Client: A tryptophan stands out in this largely helical site on my target, the flagellar biosynthesis regulator FlaF from Pseudomonadota.

The target reads: MYRSIYNQMAEDTGAAIRENERLAFERCITLLKRAEAHGRGSRESVEALVFVNRLWTILLEDLSHPENGLPESLRAGLISVGIWILRQTERIRQGEADGFSSLIEVSQTISNGLRQV

My starting minibinder reads: SKEEIVEETVEQLRKVIEAFKESGDVDMEAIIALAVLFLMSFGANNEELEEAYEELAEYDDPDEALEKFKEILRAVLQ

This is the structural model for those sequences.
């Protein structure tokens, strides 16, 4: 399935943007779980890491935007989360981290927090 | 129940703290942001969020911050 979340986010209201972010995180988590099952170096791991990178590149850009509706301190902290995620994906690529469980836990936590907002 | 929500939420944040420790990259700003995100999702107003951020920011130890978060979350859910 190939559908750009960019097009959806460009036209959405605040509530619709949050719903689309939850869908993106659910897909991210699904891909990460497949990557964990198939192991580092598999096609599934490459696909998951690419998706995570694309997702967080978009989110970091949005979080830096002054018109973002979140409080400034929360935006800064979520940028820090995103930086950690991108560093962790690089650790996995370099063989410095063994698996995907940490990415899954952090991604699940963000998804759960967004679901109630 | 409210206590189940508190326990489940705290456990989620504990798992994140463990992930950061395993990576060797413990980021307190990120931990605090996730805690504040949970409080916002449960209906805390902006004043409560700022107070929570300031209280949690006083901790260097993520485990102590987690215990403080638990107290704050209980107060929000009353």

Consultant: Every structure here is computed, and every binding outcome is inferred from those models without measurement. Each variant is built on and compared with the incumbent, the best design so far.

Client: Is swapping binder Val16 to Thr and Ala75 to Glu expected to keep, gain or lose binding?

Consultant: A gain is predicted, so both swaps carry forward. Val16, in helix 1, rests against target Val106 and Thr109; the similarly sized threonine hydrogen-bonds to Thr109. Position 75 makes no lasting contact either way, but neither swap is tested alone.

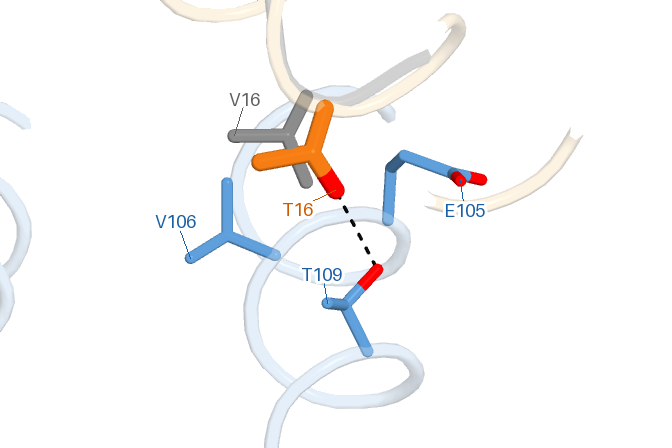
Val16 to Thr beside target Glu105, Val106 and Thr109, with the old side chain gray, the new one orange and target residues blue. Here and below, any dashes link polar atoms that lie close in one sampled model; only those that persist from model to model count as bonds in the text.

Client: Would I regret ordering Ala33 to Ile with Ser41 to Leu?

Consultant: Probably; predicted binding gets far worse. In helix 2, Ala33 lies against target Gly77 and Leu78, and Ser41 against target Gly113. Bulk may prevent such close approaches, but the variant cannot be placed reliably, and either swap could be responsible.

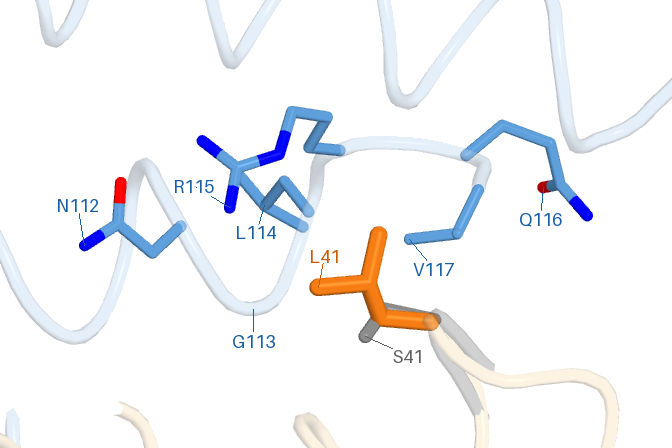
Ser41 to Leu, overlaid on the incumbent's pose, near target Gly113 and Val117.

Client: What would you expect from Glu22 to Met?

Consultant: Expect roughly unchanged binding, so the incumbent stays. Glutamate only grazes target Ser102, and methionine finds no steady partner.

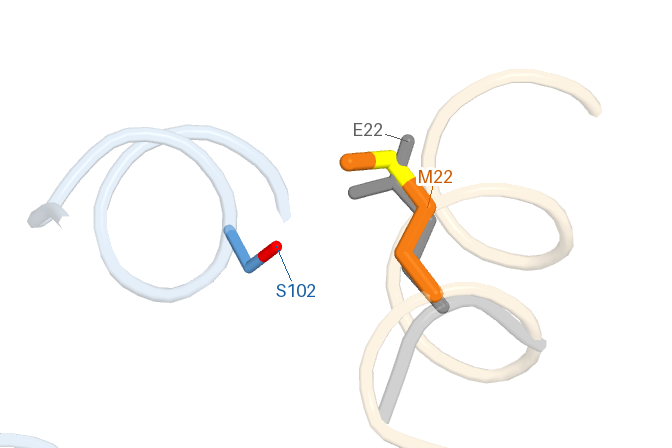
Glu22 to Met near target Ser102.

Client: Does Asp25 to Leu with Ser41 to Glu keep, gain or lose binding?

Consultant: It is predicted to lose binding. Leu25 still touches target Trp84 but gives up aspartate's salt bridges to Arg87 and Arg91. Binder Glu41 gains a bridge to target Arg18, while serine's backbone hydrogen bond to Val117 disappears. Either loss could matter.

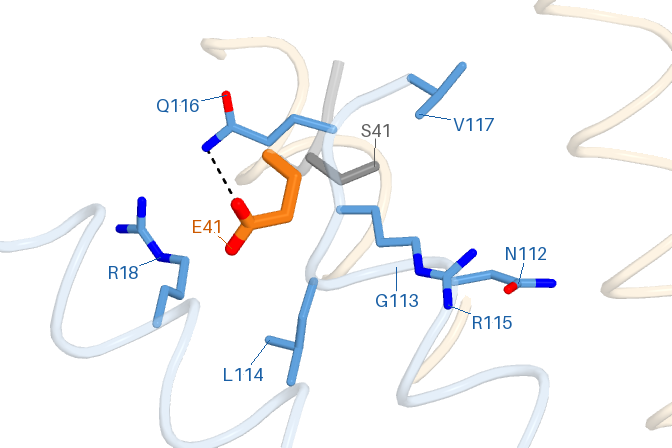
Ser41 to Glu among target Arg18, Gly113, Leu114 and Gln116.

Client: Is Phe20 to Glu a swap I'd regret?

Consultant: Probably; modelled binding falls sharply. The ring sits against target Trp84 and Val106, which glutamate hardly reaches, and binder Ser23 loses its hold on Trp84 too. A charge seems a poor replacement on this nonpolar patch.

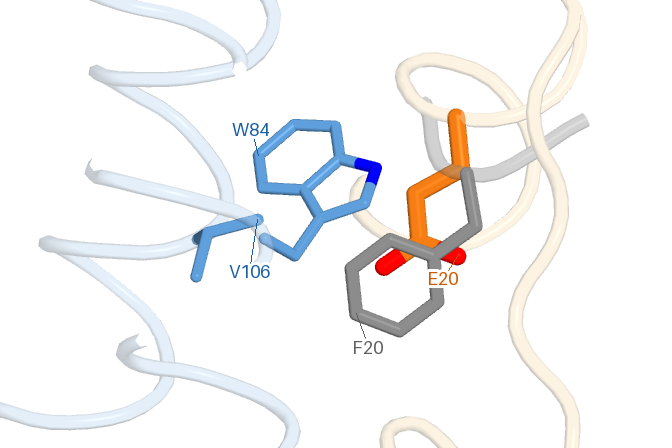
Phe20 to Glu beside target Trp84 and Val106.

Client: What should I expect from Ala33 to Leu?

Consultant: Expect much weaker binding. Leucine adds target Leu74 and Val81 to alanine's Gly77 and Leu78 contacts, yet binder Ser41 loses its backbone bond to target Val117. Glycine lets helices approach closely, and a large side chain opposite it may wedge them apart.

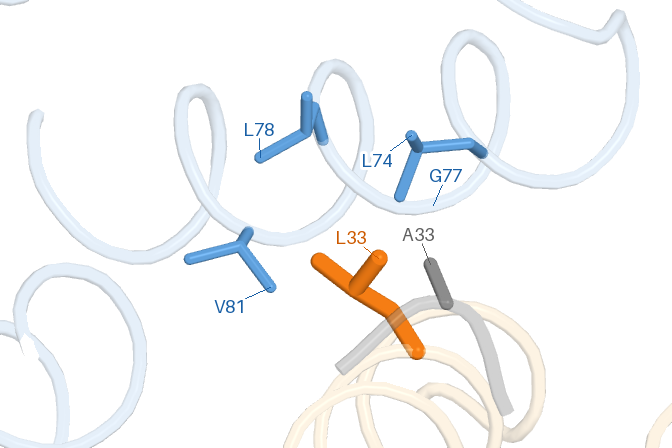
Ala33 to Leu among target Leu74, Gly77, Leu78 and Val81.

Client: Would Leu37 to Tyr keep, gain or lose binding?

Consultant: A loss is predicted. Both residues touch target Ile110, Gly113 and Leu114, but binder Ser41 and Phe42 lose their contacts with target Val117. Tyrosine's hydroxyl-tipped ring may fit this nonpolar spot awkwardly.

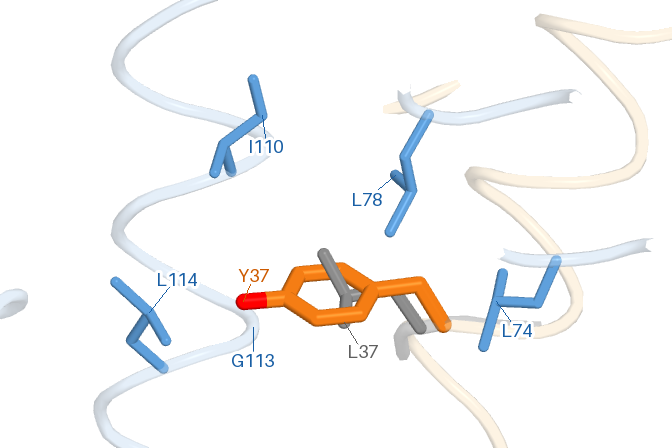
Leu37 to Tyr near target Ile110, Gly113 and Leu114.

Client: Would I be sorry to order Ser23 to Ala?

Consultant: Not really; predicted binding is about the same, and serine stays. Alanine still touches target Trp84 without serine's hydrogen bond. The backbone of binder Asp25 bonds to that tryptophan instead, perhaps compensating.

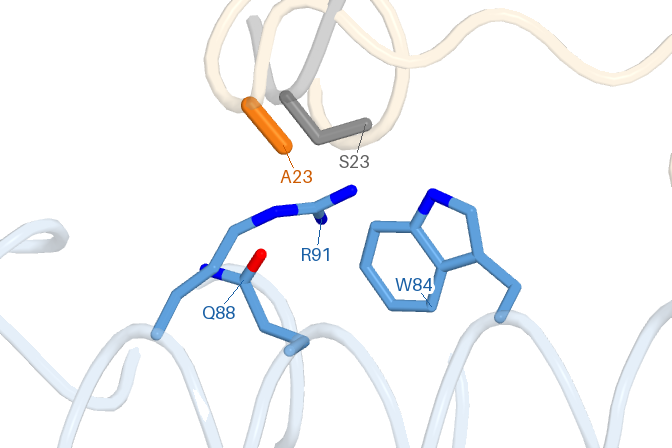
Ser23 to Ala beside target Trp84, Gln88 and Arg91.

Client: What happens if I apply Tyr53 to Trp?

Consultant: Expect stronger binding, making this the incumbent. Both rings lean on target Ser73 from helix 3, and binder Gln12 gains packing against target Asn112. The larger ring may cover more surface, though the contacts don't clearly explain the gain.

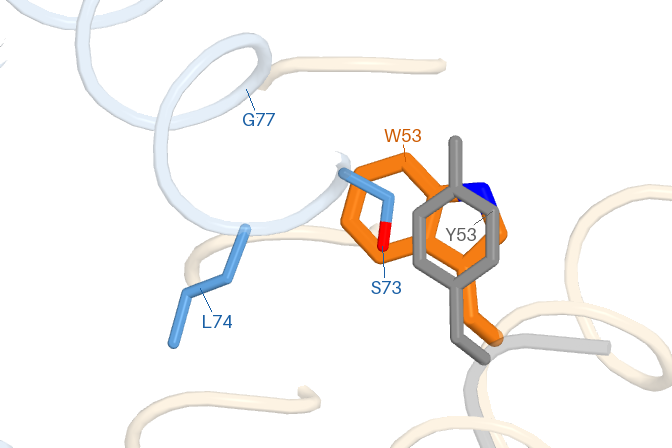
Tyr53 to Trp near target Ser73, Leu74 and Gly77.

Client: Is Phe38 to Gln likely to keep, gain or lose binding?

Consultant: It is predicted to gain, and joins the incumbent. Phenylalanine lies across target Thr109, Asn112 and Gly113, whereas glutamine hydrogen-bonds to the Thr109 backbone. Binder Gln12 also leaves target Asn112 to bond with Glu105 and touch Gln108. An amide seems to suit this polar stretch.

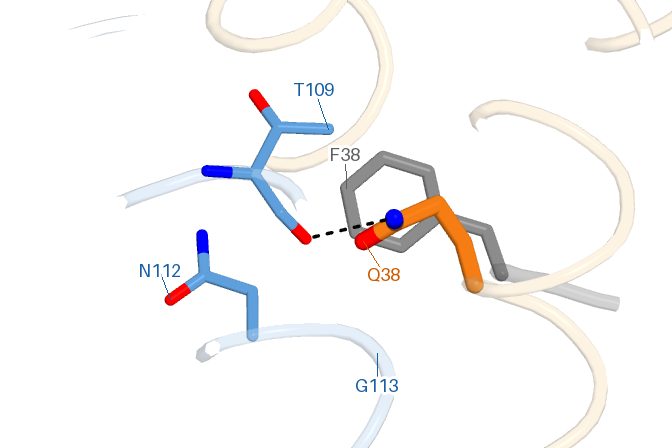
Phe38 to Gln beside target Thr109, Asn112 and Gly113.

Client: Would I regret Met40 to Ile?

Consultant: Not really; modelled binding holds level, so methionine stays. Its contact with target Arg18 gives way to glancing ones with Leu70, Leu74 and Gly113.

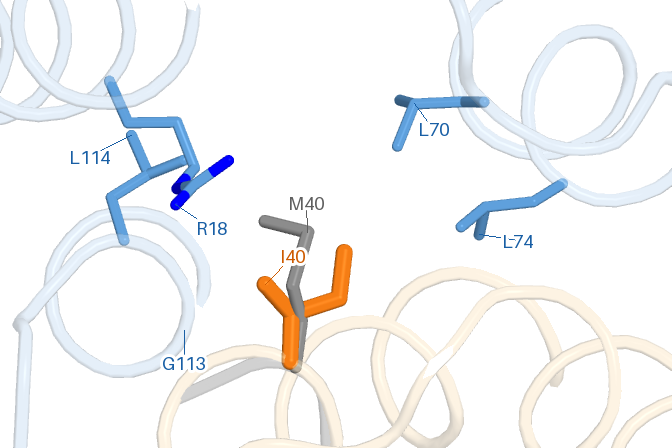
Met40 to Ile among target Arg18, Leu70, Leu74 and Gly113.

Client: What would you expect from Thr16 to Ile with Met40 to Glu?

Consultant: Expect weaker binding. Isoleucine touches target Glu105, Val106 and Thr109 but cannot make threonine's hydrogen bond. Glutamate loses methionine's contact with target Arg18 and only skims Gly113. The missing bond is a plausible cause, but the swaps aren't separated.

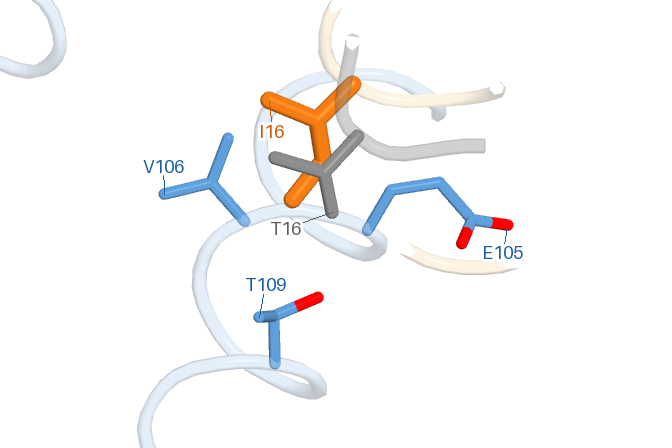
Thr16 to Ile beside target Glu105, Val106 and Thr109.

Client: Does Asp27 to Ile keep, gain or lose binding?

Consultant: It is expected to keep it, leaving the incumbent in place. This loop residue trades a faint touch on target Ser80 for packing against Trp84, perhaps offset by binder Phe20 leaving target Val106.

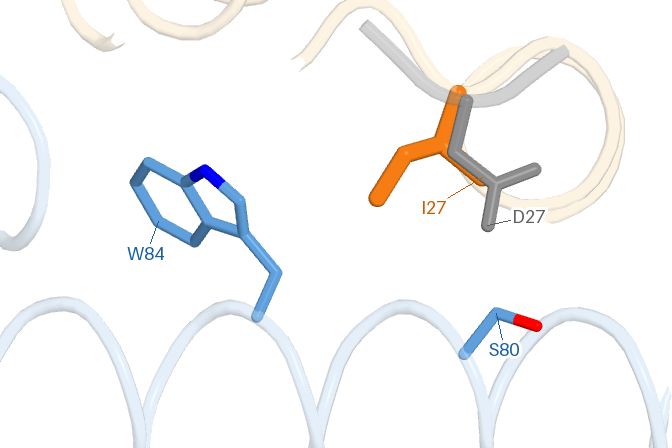
Asp27 to Ile near target Ser80 and Trp84.

Client: Is Ser41 to Gly an order I'd regret?

Consultant: Not really; predicted binding barely moves, and serine remains. Glycine preserves the backbone hydrogen bond to target Gly113, though not the one to Val117, suggesting serine's side chain contributes little.

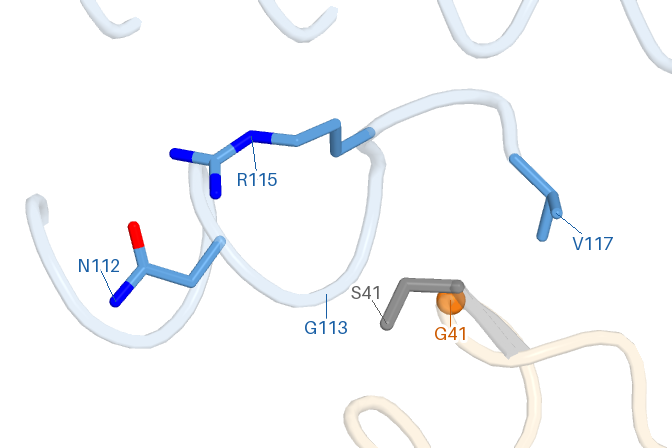
Ser41 to Gly near target Gly113 and Val117.

Client: How would Gln38 to Ile fare?

Consultant: Expect weaker binding. Isoleucine touches target Thr109 without bonding to its backbone, and binder Gln12 returns from target Glu105 to Asn112. That supports the inference that these polar links matter more than hydrophobic bulk here.

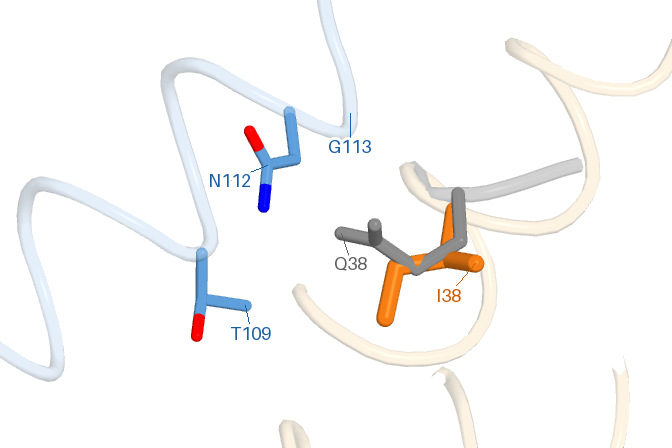
Gln38 to Ile beside target Thr109, Asn112 and Gly113.

Client: Would Phe20 to Leu with Leu37 to Phe keep, gain or lose binding?

Consultant: It is predicted to keep it; neither swap carries forward. Binder Leu20 retains target Trp84 but loses Val106, while binder Phe37 adds target Leu114 to Leu78, Ile110 and Gly113. Both stay hydrophobic, though opposing effects could be cancelling.

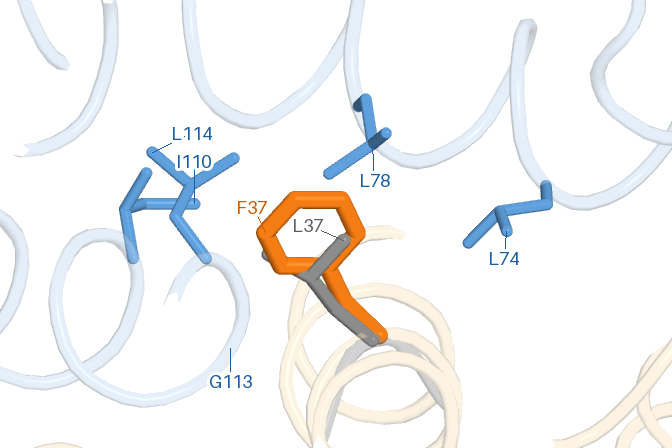
Leu37 to Phe among target Leu78, Ile110, Gly113 and Leu114.

Client: Would I regret ordering Ala33 to Ser?

Consultant: Not really; computed binding is similar, so alanine stays. Serine keeps the contacts with target Gly77 and Leu78 and hydrogen-bonds to the Gly77 backbone. It is presumably small enough to fit.

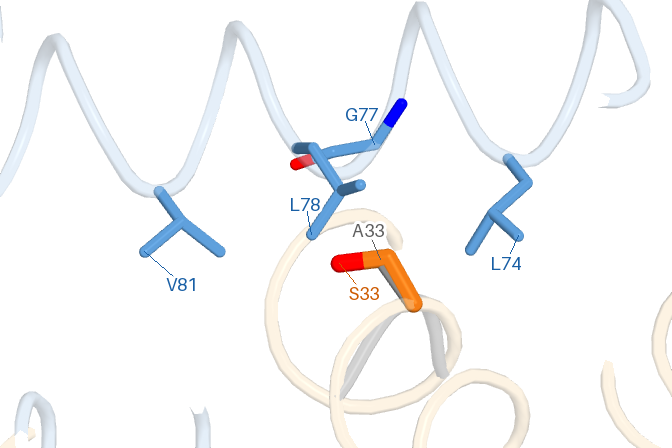
Ala33 to Ser beside target Gly77 and Leu78.

Client: What would Leu37 to Met do?

Consultant: Expect roughly unchanged binding and the same incumbent. Flexible, nonpolar methionine keeps target Ile110 and Gly113 while exchanging Leu78 for Leu114.

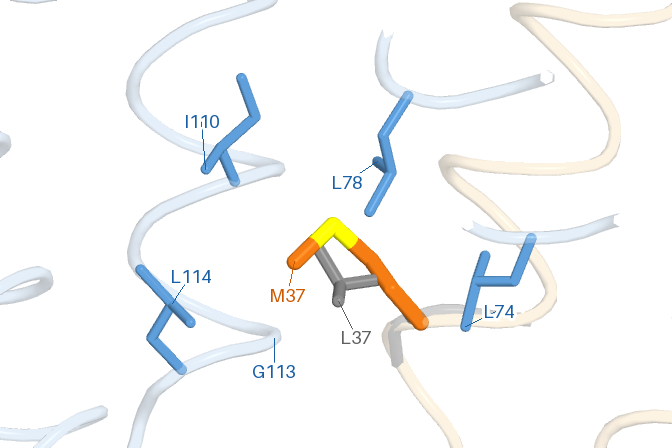
Leu37 to Met among target Leu78, Ile110, Gly113 and Leu114.

Client: Should Met40 to Arg keep, gain or lose binding?

Consultant: It is expected to keep it, without displacing the incumbent. Arginine rests on target Leu70 instead of Arg18, suggesting that methionine's contact is dispensable.

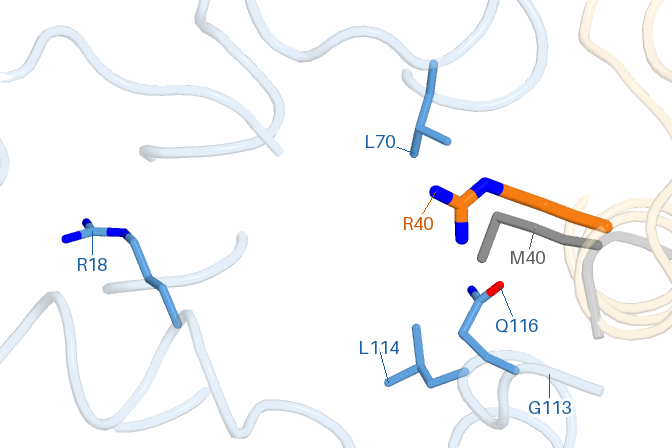
Met40 to Arg near target Arg18 and Leu70.

Client: Which design comes out best overall?

Consultant: The one carrying Val16 to Thr, Phe38 to Gln, Tyr53 to Trp and Ala75 to Glu. Its predicted binding is far better than the start's, and its interface is modelled with confidence.

Its sequence is: SKEEIVEETVEQLRKTIEAFKESGDVDMEAIIALAVLQLMSFGANNEELEEAWEELAEYDDPDEALEKFKEILREVLQ

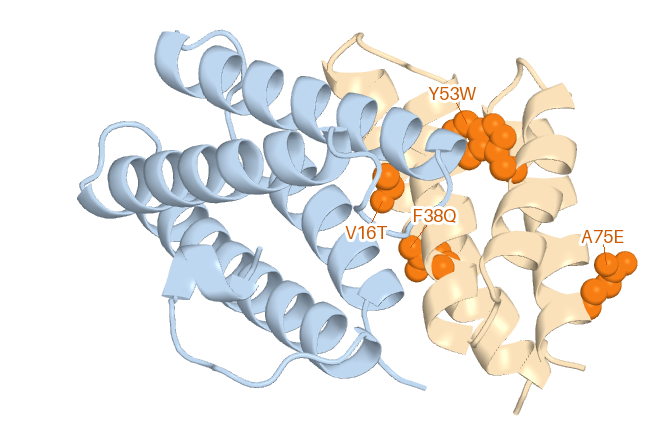
The whole final complex, with the target pale blue, the binder pale orange and side chains that differ from the start as orange spheres.

Client: So what does this target want from a binder?

Consultant: The predictions favor a close hydrophobic fit bordered by hydrogen bonds. Binder position 20 suits a nonpolar side chain, such as phenylalanine, against target Trp84 and Val106. Position 33 should stay small, alanine or serine, opposite target Gly77. Position 37 takes leucine or methionine near target Ile110, and position 53 prefers tryptophan to tyrosine beside target Ser73.

Around target Thr109, the models favor binder Gln38 and, on evidence from paired swaps only, Thr16. It seems prudent to keep binder Asp25 facing target Arg87 and Arg91, and serine or glycine at 41 for backbone bonding. Binder positions 22, 23, 27 and 40 tolerate the single swaps tried.

The predictions argue against glutamate at 20, bulk at 33, tyrosine at 37, and phenylalanine or isoleucine at 38, even where such a residue touches more of the target.